# Side-chain requirements of a minibinder for a DUF177 domain-containing protein

A helical leucine lay at the heart of the modelled binding site on the target, a DUF177 domain-containing protein from unclassified Elusimicrobiota, offering a nonpolar foothold beside several acidic residues. All structures and outcomes described here were computational predictions, and none was measured.

Target sequence: MKVSLEELKNRQLIESSYEDSSLAENLNFKLKKPINIRFSLALSSDLISFNLAAEGTAVFECDRCLEDFDYKLGIDESSTIPLSDFGESIDITEELRQNVSLDLPVKKICRENCLGLCPVCGKNKNSENCGCKNTAPSEEGRINSKFEKLKNIKF

Starting minibinder, 67 residues: SEEEIVRQLEELMDEAVEEGLDPDDDLRFIQALRIIAAARGVEDSVFKELAKSFWDRARRARAERAQ

The predicted pose of the binder on its target:
Amino acid sequence: MKVSLEELKNRQLIESSYEDSSLAENLNFKLKKPINIRFSLALSSDLISFNLAAEGTAVFECDRCLEDFDYKLGIDESSTIPLSDFGESIDITEELRQNVSLDLPVKKICRENCLGLCPVCGKNKNSENCGCKNTAPSEEGRINSKFEKLKNIKF
Amino acid sequence: SEEEIVRQLEELMDEAVEEGLDPDDDLRFIQALRIIAAARGVEDSVFKELAKSFWDRARRARAERAQ
């Protein structure tokens, strides 16, 4: 949804809503359903009062057990932005996507007590008891050493 | 220290604004930095303030180039 700055200057206040399916693009999650986005743009002098609201359900892949799980999204943001910060139009979905990107959890864990995958056979320990021996703790020592060599590479 | 990591993040963000990435690339960049910042112990609220400043500067830079 793009709102022209010319239209905003003429009307001074634009309030609307629309349905969006593209919000999750480049955010590494899926939406269960298209999300309804509600917005308000009010122009006063050189400043835009910008209000965004949306609610929906994301589907994440758990970082420990790899199962899909639902996460409730809720955005209700207000900001004041200089009119000069925009070109010819305001892209409402793009502004919302920026806000959503900051509100998502960094670690995506399906439940607090997630048991993860069996290190021997790869089965989801939350739903299966594979009976494998606990040899992974001794293997973890060596794995952790290799992992520690890799940390800090990005800085 | 958190201060040193924040300074490094600010430098990377300054370079990205100057490079003039499109909005999708800016989004990917911020998402990657958020993961790194969290791994380095930067408080998420501190990162969010940096990211909002980045969005404002990037938006402004794009508007100026379109003139």
């Amino acid at each position: 949804m793009k709102v022209s700055l010319e239209e905003l200057k003429n009307r001074q206040l634009i309030e609307s809503s629309y349905e969006d399916s593209s919000l999750a693009e480049n955010l590494n999650f899926k939406l269960k359903k298209p999300i309804n986005i509600r917005f308000s743009l009010a122009l006063s002098s050189d400043l835009i009062s910008f209000n965004l609201a949306a609610e929906g359900t994301a589907v994440f892949e758990c970082d420990r057990c790899l199962e899909d799980f639902d996460y409730k999204l809720g955005i209700d943001e207000s900001s004041t932005i200089p009119l000069s910060d925009f070109g010819e139009s305001i892209d409402i979905t793009e502004e919302l996507r920026q806000n959503v990107s900051l509100d998502l959890p960094v670690k995506k864990i399906c439940r607090e007590n997630c048991l993860g995958l069996c290190p021997v056979c790869g089965k989801n320990k939350n739903s299966e008891n594979c009976g494998c021996k606990n040899t992974a703790p001794s293997e973890e020592g060596r794995i952790n050493s290799k992992f520690e060599k890799l940390k800090n590479i990005k800085f | 220290s958190e201060e040193e990591i924040v300074r490094q993040l600010e430098e990377l963000m300054d370079e990205a604004v100057e490079e003039g990435l499109d909005p999708d690339d800016d989004l990917r960049f911020i998402q990657a930095l958020r993961i790194i910042a969290a791994a380095r112990g930067v408080e998420d609220s501190v990162f969010k303030e940096l990211a909002k400043s980045f969005w404002d500067r990037a938006r402004r830079a794009r508007a100026e180039r379109a003139q």

That leucine, target Leu102, was surrounded by binder Arg34, Lys48, Ala51 and Lys52. The binder's second helix also met target Asn26, Leu27, Arg97, Ser101 and Val106, while its third reached Asp85, Phe86, Glu95 and Gln98. Each variant was made from, and compared with, the best design so far, called the parent.

## 1. Q31Y/F47Y

The Q31Y/F47Y variant came out behind the starting design in the prediction. On helix 2, binder Gln31 had rested against target Leu27 and hydrogen-bonded to Ser101. The bulkier tyrosine instead met target Leu104 and bonded to Lys108, possibly a poor exchange. Binder position 47 only grazed target Leu102 with either ring, and neither edit could be blamed alone.

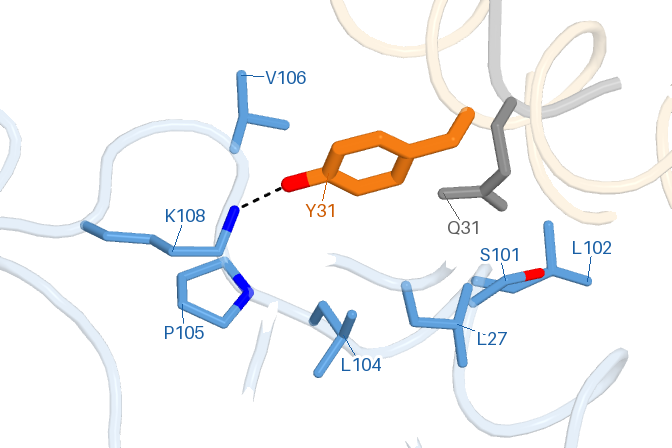
Binder edit Q31Y, with the old side chain in gray, the new in orange, and target residues including Leu27, Ser101, Leu104 and Lys108 in blue. Each close-up shows one of several predicted models, with close polar atoms joined by dashes; only those that persist from model to model count as bonds in the text.

## 2. Q8L/P23F/R40N

Q8L/P23F/R40N was level with the parent by the score and was not retained. Binder Pro23 had touched target Glu94, and phenylalanine extended this helix 2 contact to Arg97 and Gln98. Binder Asn40 reached target Lys154, while position 8 found no lasting partner. Losses elsewhere, including the bond from binder Gln31 to target Ser101, may have offset the gains.

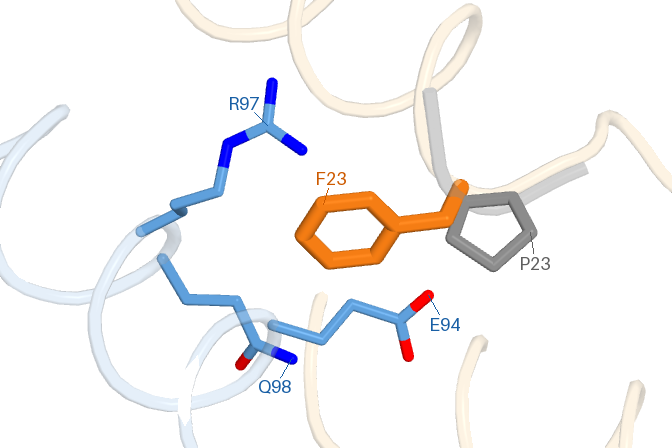
Binder edit P23F beside target Glu94, Arg97 and Gln98.

## 3. I36N/R60L

The predicted effect of I36N/R60L was negative. Binder position 36 still lay against target Phe155, but now offered the aromatic ring a polar amide. On helix 3, leucine could not keep the salt bridge from binder Arg60 to target Asp85. Either mismatch could have accounted for the decline.

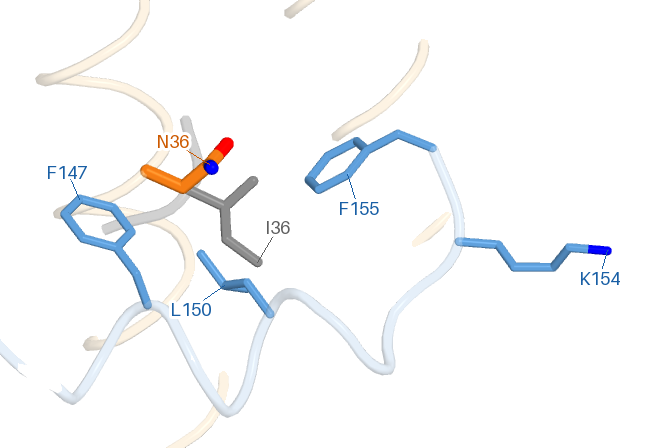
Binder edit I36N with target Phe147, Leu150, Lys154 and Phe155.

## 4. L27V/R40M

With L27V/R40M, predicted binding was essentially unchanged, and the parent stayed. Binder Leu27, on helix 2, had contacted Arg97 and the target's own Leu27; the shorter valine kept only Arg97. Binder position 40 remained without a steady contact, while Asp24 gained a salt bridge to target Arg97. A smaller aliphatic residue thus seemed tolerable at binder position 27, at least in this combination.

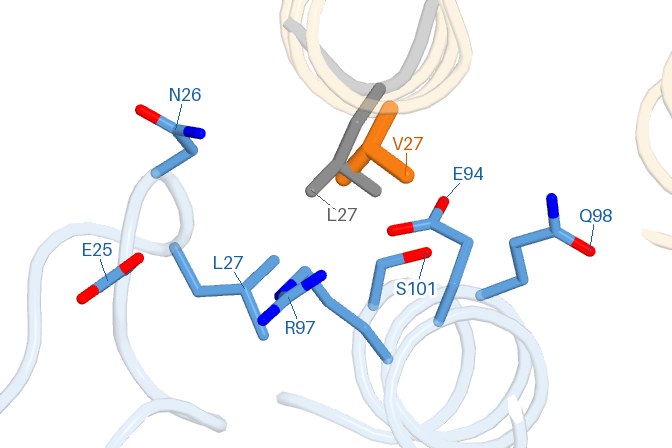
Binder edit L27V near target Asn26, Leu27 and Arg97.

## 5. L27N

The single edit L27N made the design far less likely to bind, by the model. The parent's leucine had nestled against target Leu27 and Arg97, but the variant could not be docked with confidence. Because asparagine is close to leucine in size, the result suggested that nonpolar character mattered here.

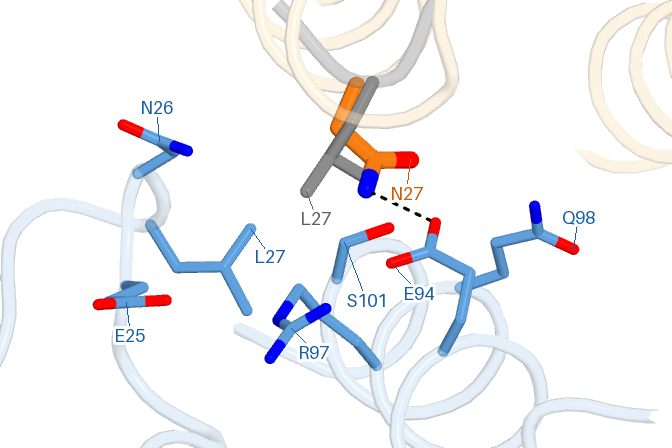
Binder edit L27N among target Leu27, Glu94, Arg97 and Gln98.

## 6. L12Y/K52Q/R59G

L12Y/K52Q/R59G was markedly inferior by the score, and no reliable complex emerged. In the parent, binder Leu12 had brushed target Phe155, Lys52 had lain on target Leu102, and Arg59 had combined packing against target Asp85 and Phe86 with a salt bridge to Glu95. Glycine removed that versatile side chain and may have loosened helix 3, although its share of the loss was not isolated.

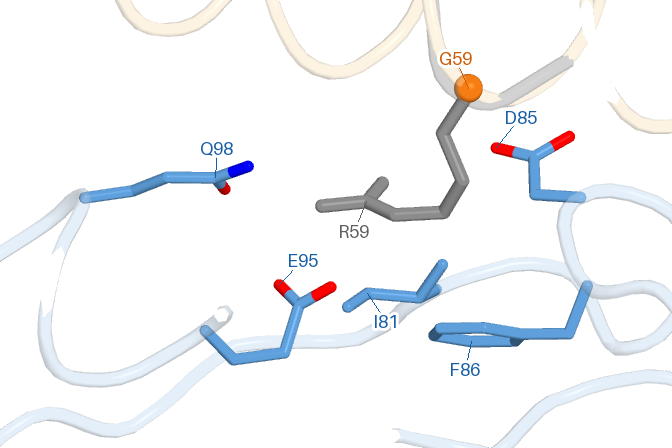
Binder edit R59G, with the variant laid onto the parent's pose, near target Asp85, Phe86 and Glu95.

## 7. L9Y/R60N/A63G

Together, L9Y/R60N/A63G were predicted to weaken binding greatly. The binder's placement became uncertain, leaving only the old contacts to interpret. Binder Arg60 had paired with target Asp85, and binder Ala63 had touched target Phe86, whereas Leu9 on helix 1 had no steady partner. Losing a charge and introducing a flexible glycine plausibly released the end of helix 3.

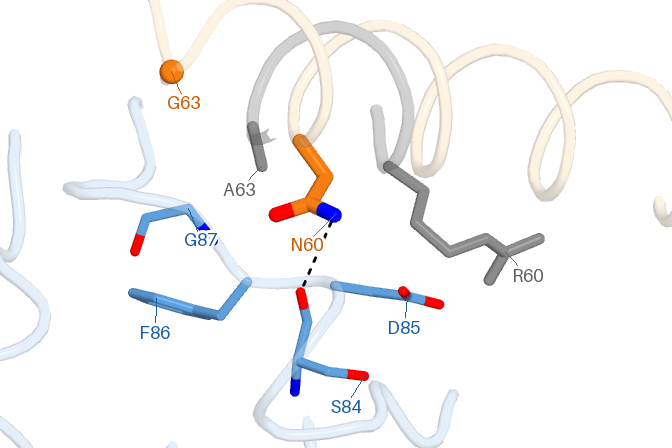
Binder edits R60N/A63G facing target Ser84, Asp85, Phe86 and Gly87.

## 8. Q31A/I36R

In the prediction, Q31A/I36R fell far behind, without a dependable binding mode. Alanine lacked the amide with which binder Gln31 had bonded to target Ser101, and arginine put a charge where binder Ile36 had met target Phe155. As with I36N, a polar replacement may have suited the ring poorly, but both edits at position 36 had companions.

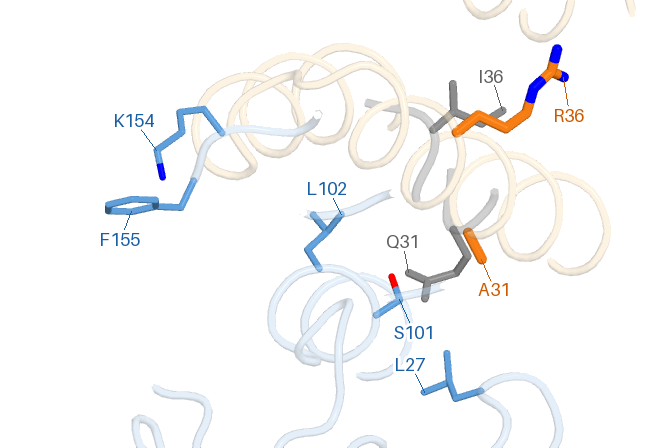
Binder edits Q31A/I36R with target Leu27, Ser101, Leu102, Lys154 and Phe155.

## 9. W55F

W55F was predicted to strengthen binding, and this variant replaced the starting design as parent. On helix 3, binder Trp55 had leaned on target Gln98; phenylalanine kept that contact and added Leu102. The smaller ring probably fitted more snugly beside the central leucine. Elsewhere, binder Leu12 reached target Ile153, and binder Leu27 exchanged target Leu27 for Gln98.

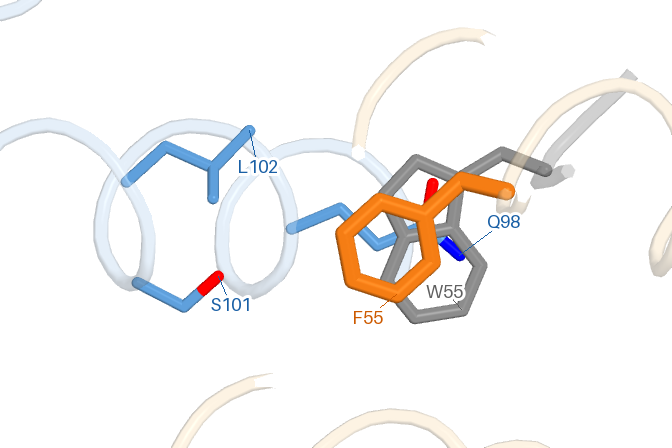
Binder edit W55F beside target Gln98, Ser101 and Leu102.

## 10. L27Y/L33I/F47Y

The predicted effect of L27Y/L33I/F47Y was strongly negative. Where binder Leu27 had met target Arg97 and Gln98, tyrosine also reached Asn26, Leu27 and Ser101 and hydrogen-bonded to Glu94. Binder Tyr47 settled against target Leu102, and position 33 stayed peripheral. However, binder Pro23 lost target Glu94, and binder Arg28 lost its bond to target Asn26. The added bulk may have won contacts by displacing its neighbours.

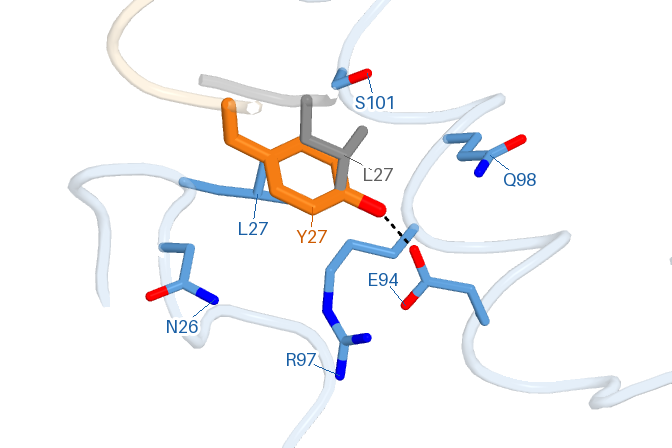
Binder edit L27Y among target Asn26, Leu27, Glu94, Arg97, Gln98 and Ser101.

## 11. L27F/R59S

By the model, L27F/R59S was much less likely to bind than the parent. No trustworthy arrangement of the chains was found. A rigid ring may have crowded the place binder Leu27 had occupied against target Arg97 and Gln98. Equally, serine could not reproduce the salt bridge from binder Arg59 to target Glu95.

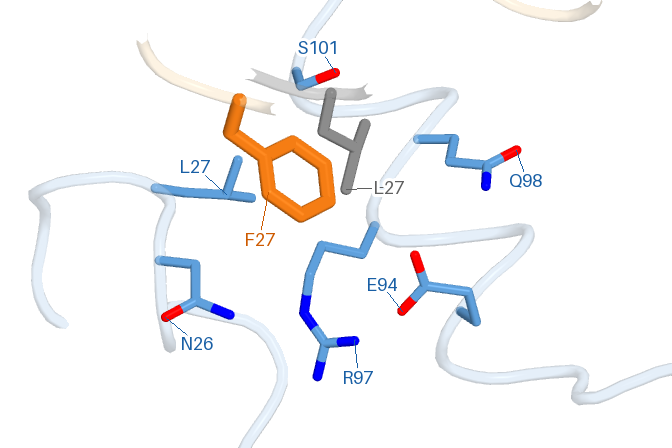
Binder edit L27F near target Leu27, Arg97 and Gln98.

## 12. I5E/D44R

I5E/D44R came out ahead in the prediction, and both edits joined W55F in the parent. Binder Asp44, on helix 3, had only skimmed target Leu102 and Val106; arginine lay against Asp103 and hydrogen-bonded to its backbone. A long, positive donor plausibly suited this acidic neighbourhood better than a short carboxylate. Binder position 5 had no steady contact before or after, though a contribution could not be excluded.

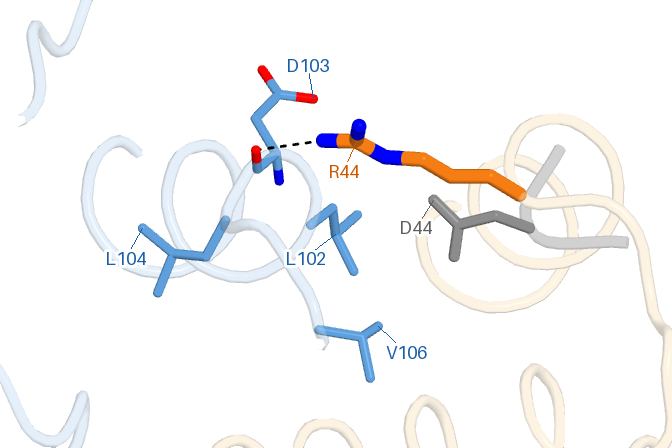
Binder edit D44R with target Leu102, Asp103, Leu104 and Val106.

## 13. L21F

L21F proved far inferior by the score. Binder Leu21 sat in the loop before helix 2 without a lasting target contact, and the variant's position on the target was unresolved. The contacts did not explain the loss.

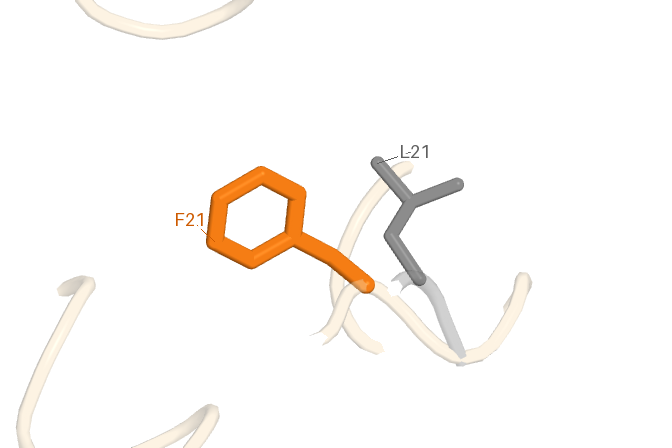
Binder edit L21F, with the variant laid onto the parent's pose and no target residue close enough to be drawn.

## 14. L27N

Applied to the current parent, L27N was predicted to weaken binding substantially. This time a complex could be interpreted: asparagine kept target Arg97 and hydrogen-bonded to Glu94, but gave up the leucine's packing against target Asn26 and Leu27. The new bond apparently did not repay the lost nonpolar contact and the cost of withdrawing an amide from water.

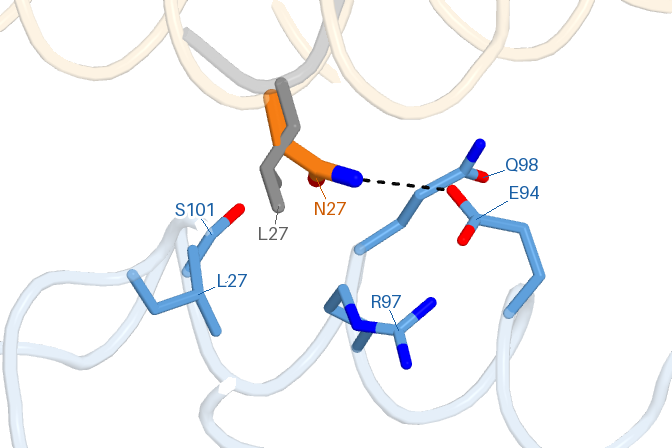
Binder edit L27N, with the parent laid onto the new pose, near target Leu27, Glu94 and Arg97.

## 15. K52N

K52N had a large negative predicted effect. In this parent, binder Lys52 reached from helix 3 to form a salt bridge with target Glu77. The short, neutral asparagine lost that pairing and made only glancing contact with target Leu102, suggesting that the position needed length, positive charge or both.

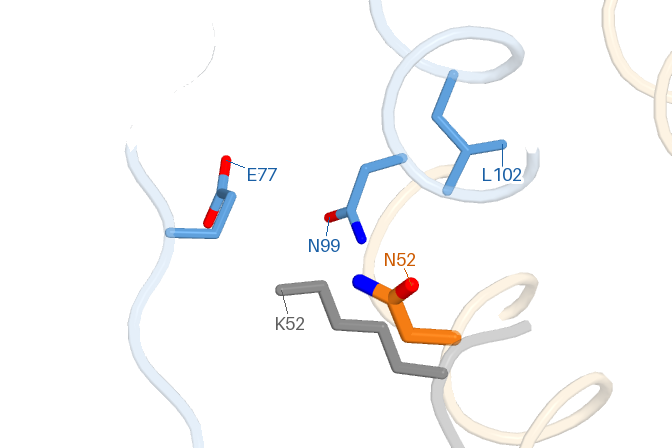
Binder edit K52N with target Glu77, Asn99 and Leu102.

## 16. L21F/R34M/A63V

L21F/R34M/A63V was superior by the score, and all three edits were kept. Binder Phe21 met target Phe147, giving the loop a partner that leucine had lacked. Binder Met34 retained target Val106 but gave up the arginine's hydrogen bonds to the backbone of Ser101 and Leu104. Binder Val63 extended the alanine's contact with target Phe86 to Gly87. Added nonpolar packing may have outweighed the lost bonds. No edit could be credited alone, and the poor showing of L21F by itself implied that context mattered.

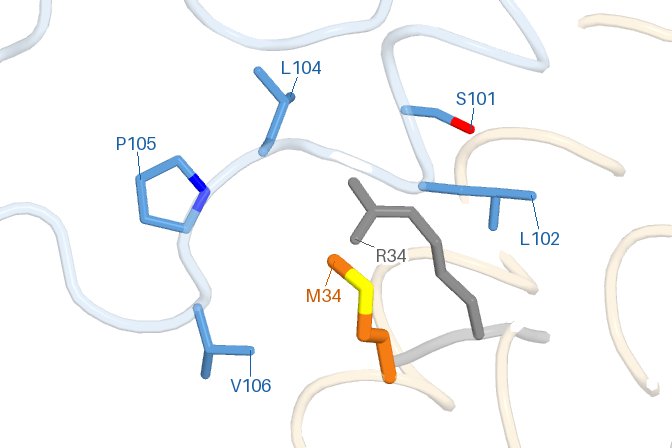
Binder edit R34M beside target Ser101, Leu102, Leu104 and Val106.

## The final design and the preferences of the site

Variant 16 was the best overall. It carried I5E/L21F/R34M/D44R/W55F/A63V and came out far ahead of the starting design in the prediction.

Final sequence: SEEEEVRQLEELMDEAVEEGFDPDDDLRFIQALMIIAAARGVERSVFKELAKSFFDRARRARVERAQ

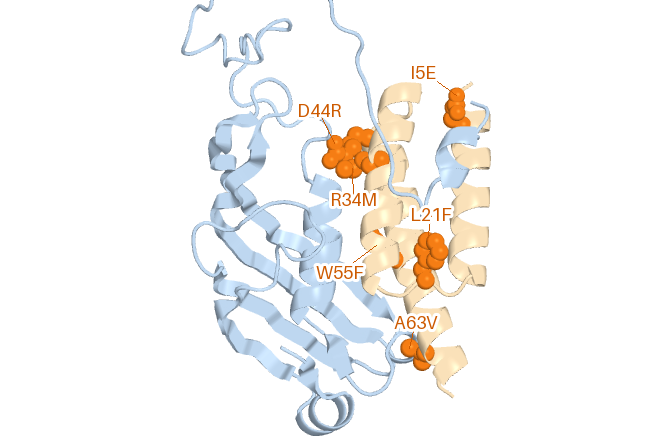
The whole final complex, with the target in pale blue, the binder in pale orange and side chains differing from the start as orange spheres.

The predictions favored a binder that enclosed target Leu102 with Lys48, Ala51, Lys52 and Phe55, with phenylalanine preferred to tryptophan at the last position. At binder position 27, against target Arg97 and Gln98, they favored a modest aliphatic side chain. Valine appeared tolerable there, whereas asparagine was heavily penalized twice, as were both combinations containing an aromatic replacement.

Around this core, the favored design met target acids with long basic residues: binder Lys48 paired with Asp103, Arg59 with Glu95 and Arg60 with Asp85, while Arg44 bonded to the target backbone. Nonpolar target patches received nonpolar partners, with binder Phe21 at Phe147, Met34 and Ala38 at Val106, Ile36 at Leu150 and Phe155, and Val63 at Phe86. These assignments were less certain, since they rested on combined edits or on modelled contacts alone.

The predictions argued most directly against asparagine at binder positions 27 and 52. More tentatively, they disfavored bulky rings at 27, polar residues at 36, and replacing Gln31, Arg59 or Arg60. Throughout, they appeared to reward a side chain's fit to its surroundings more than the mere addition of contacts.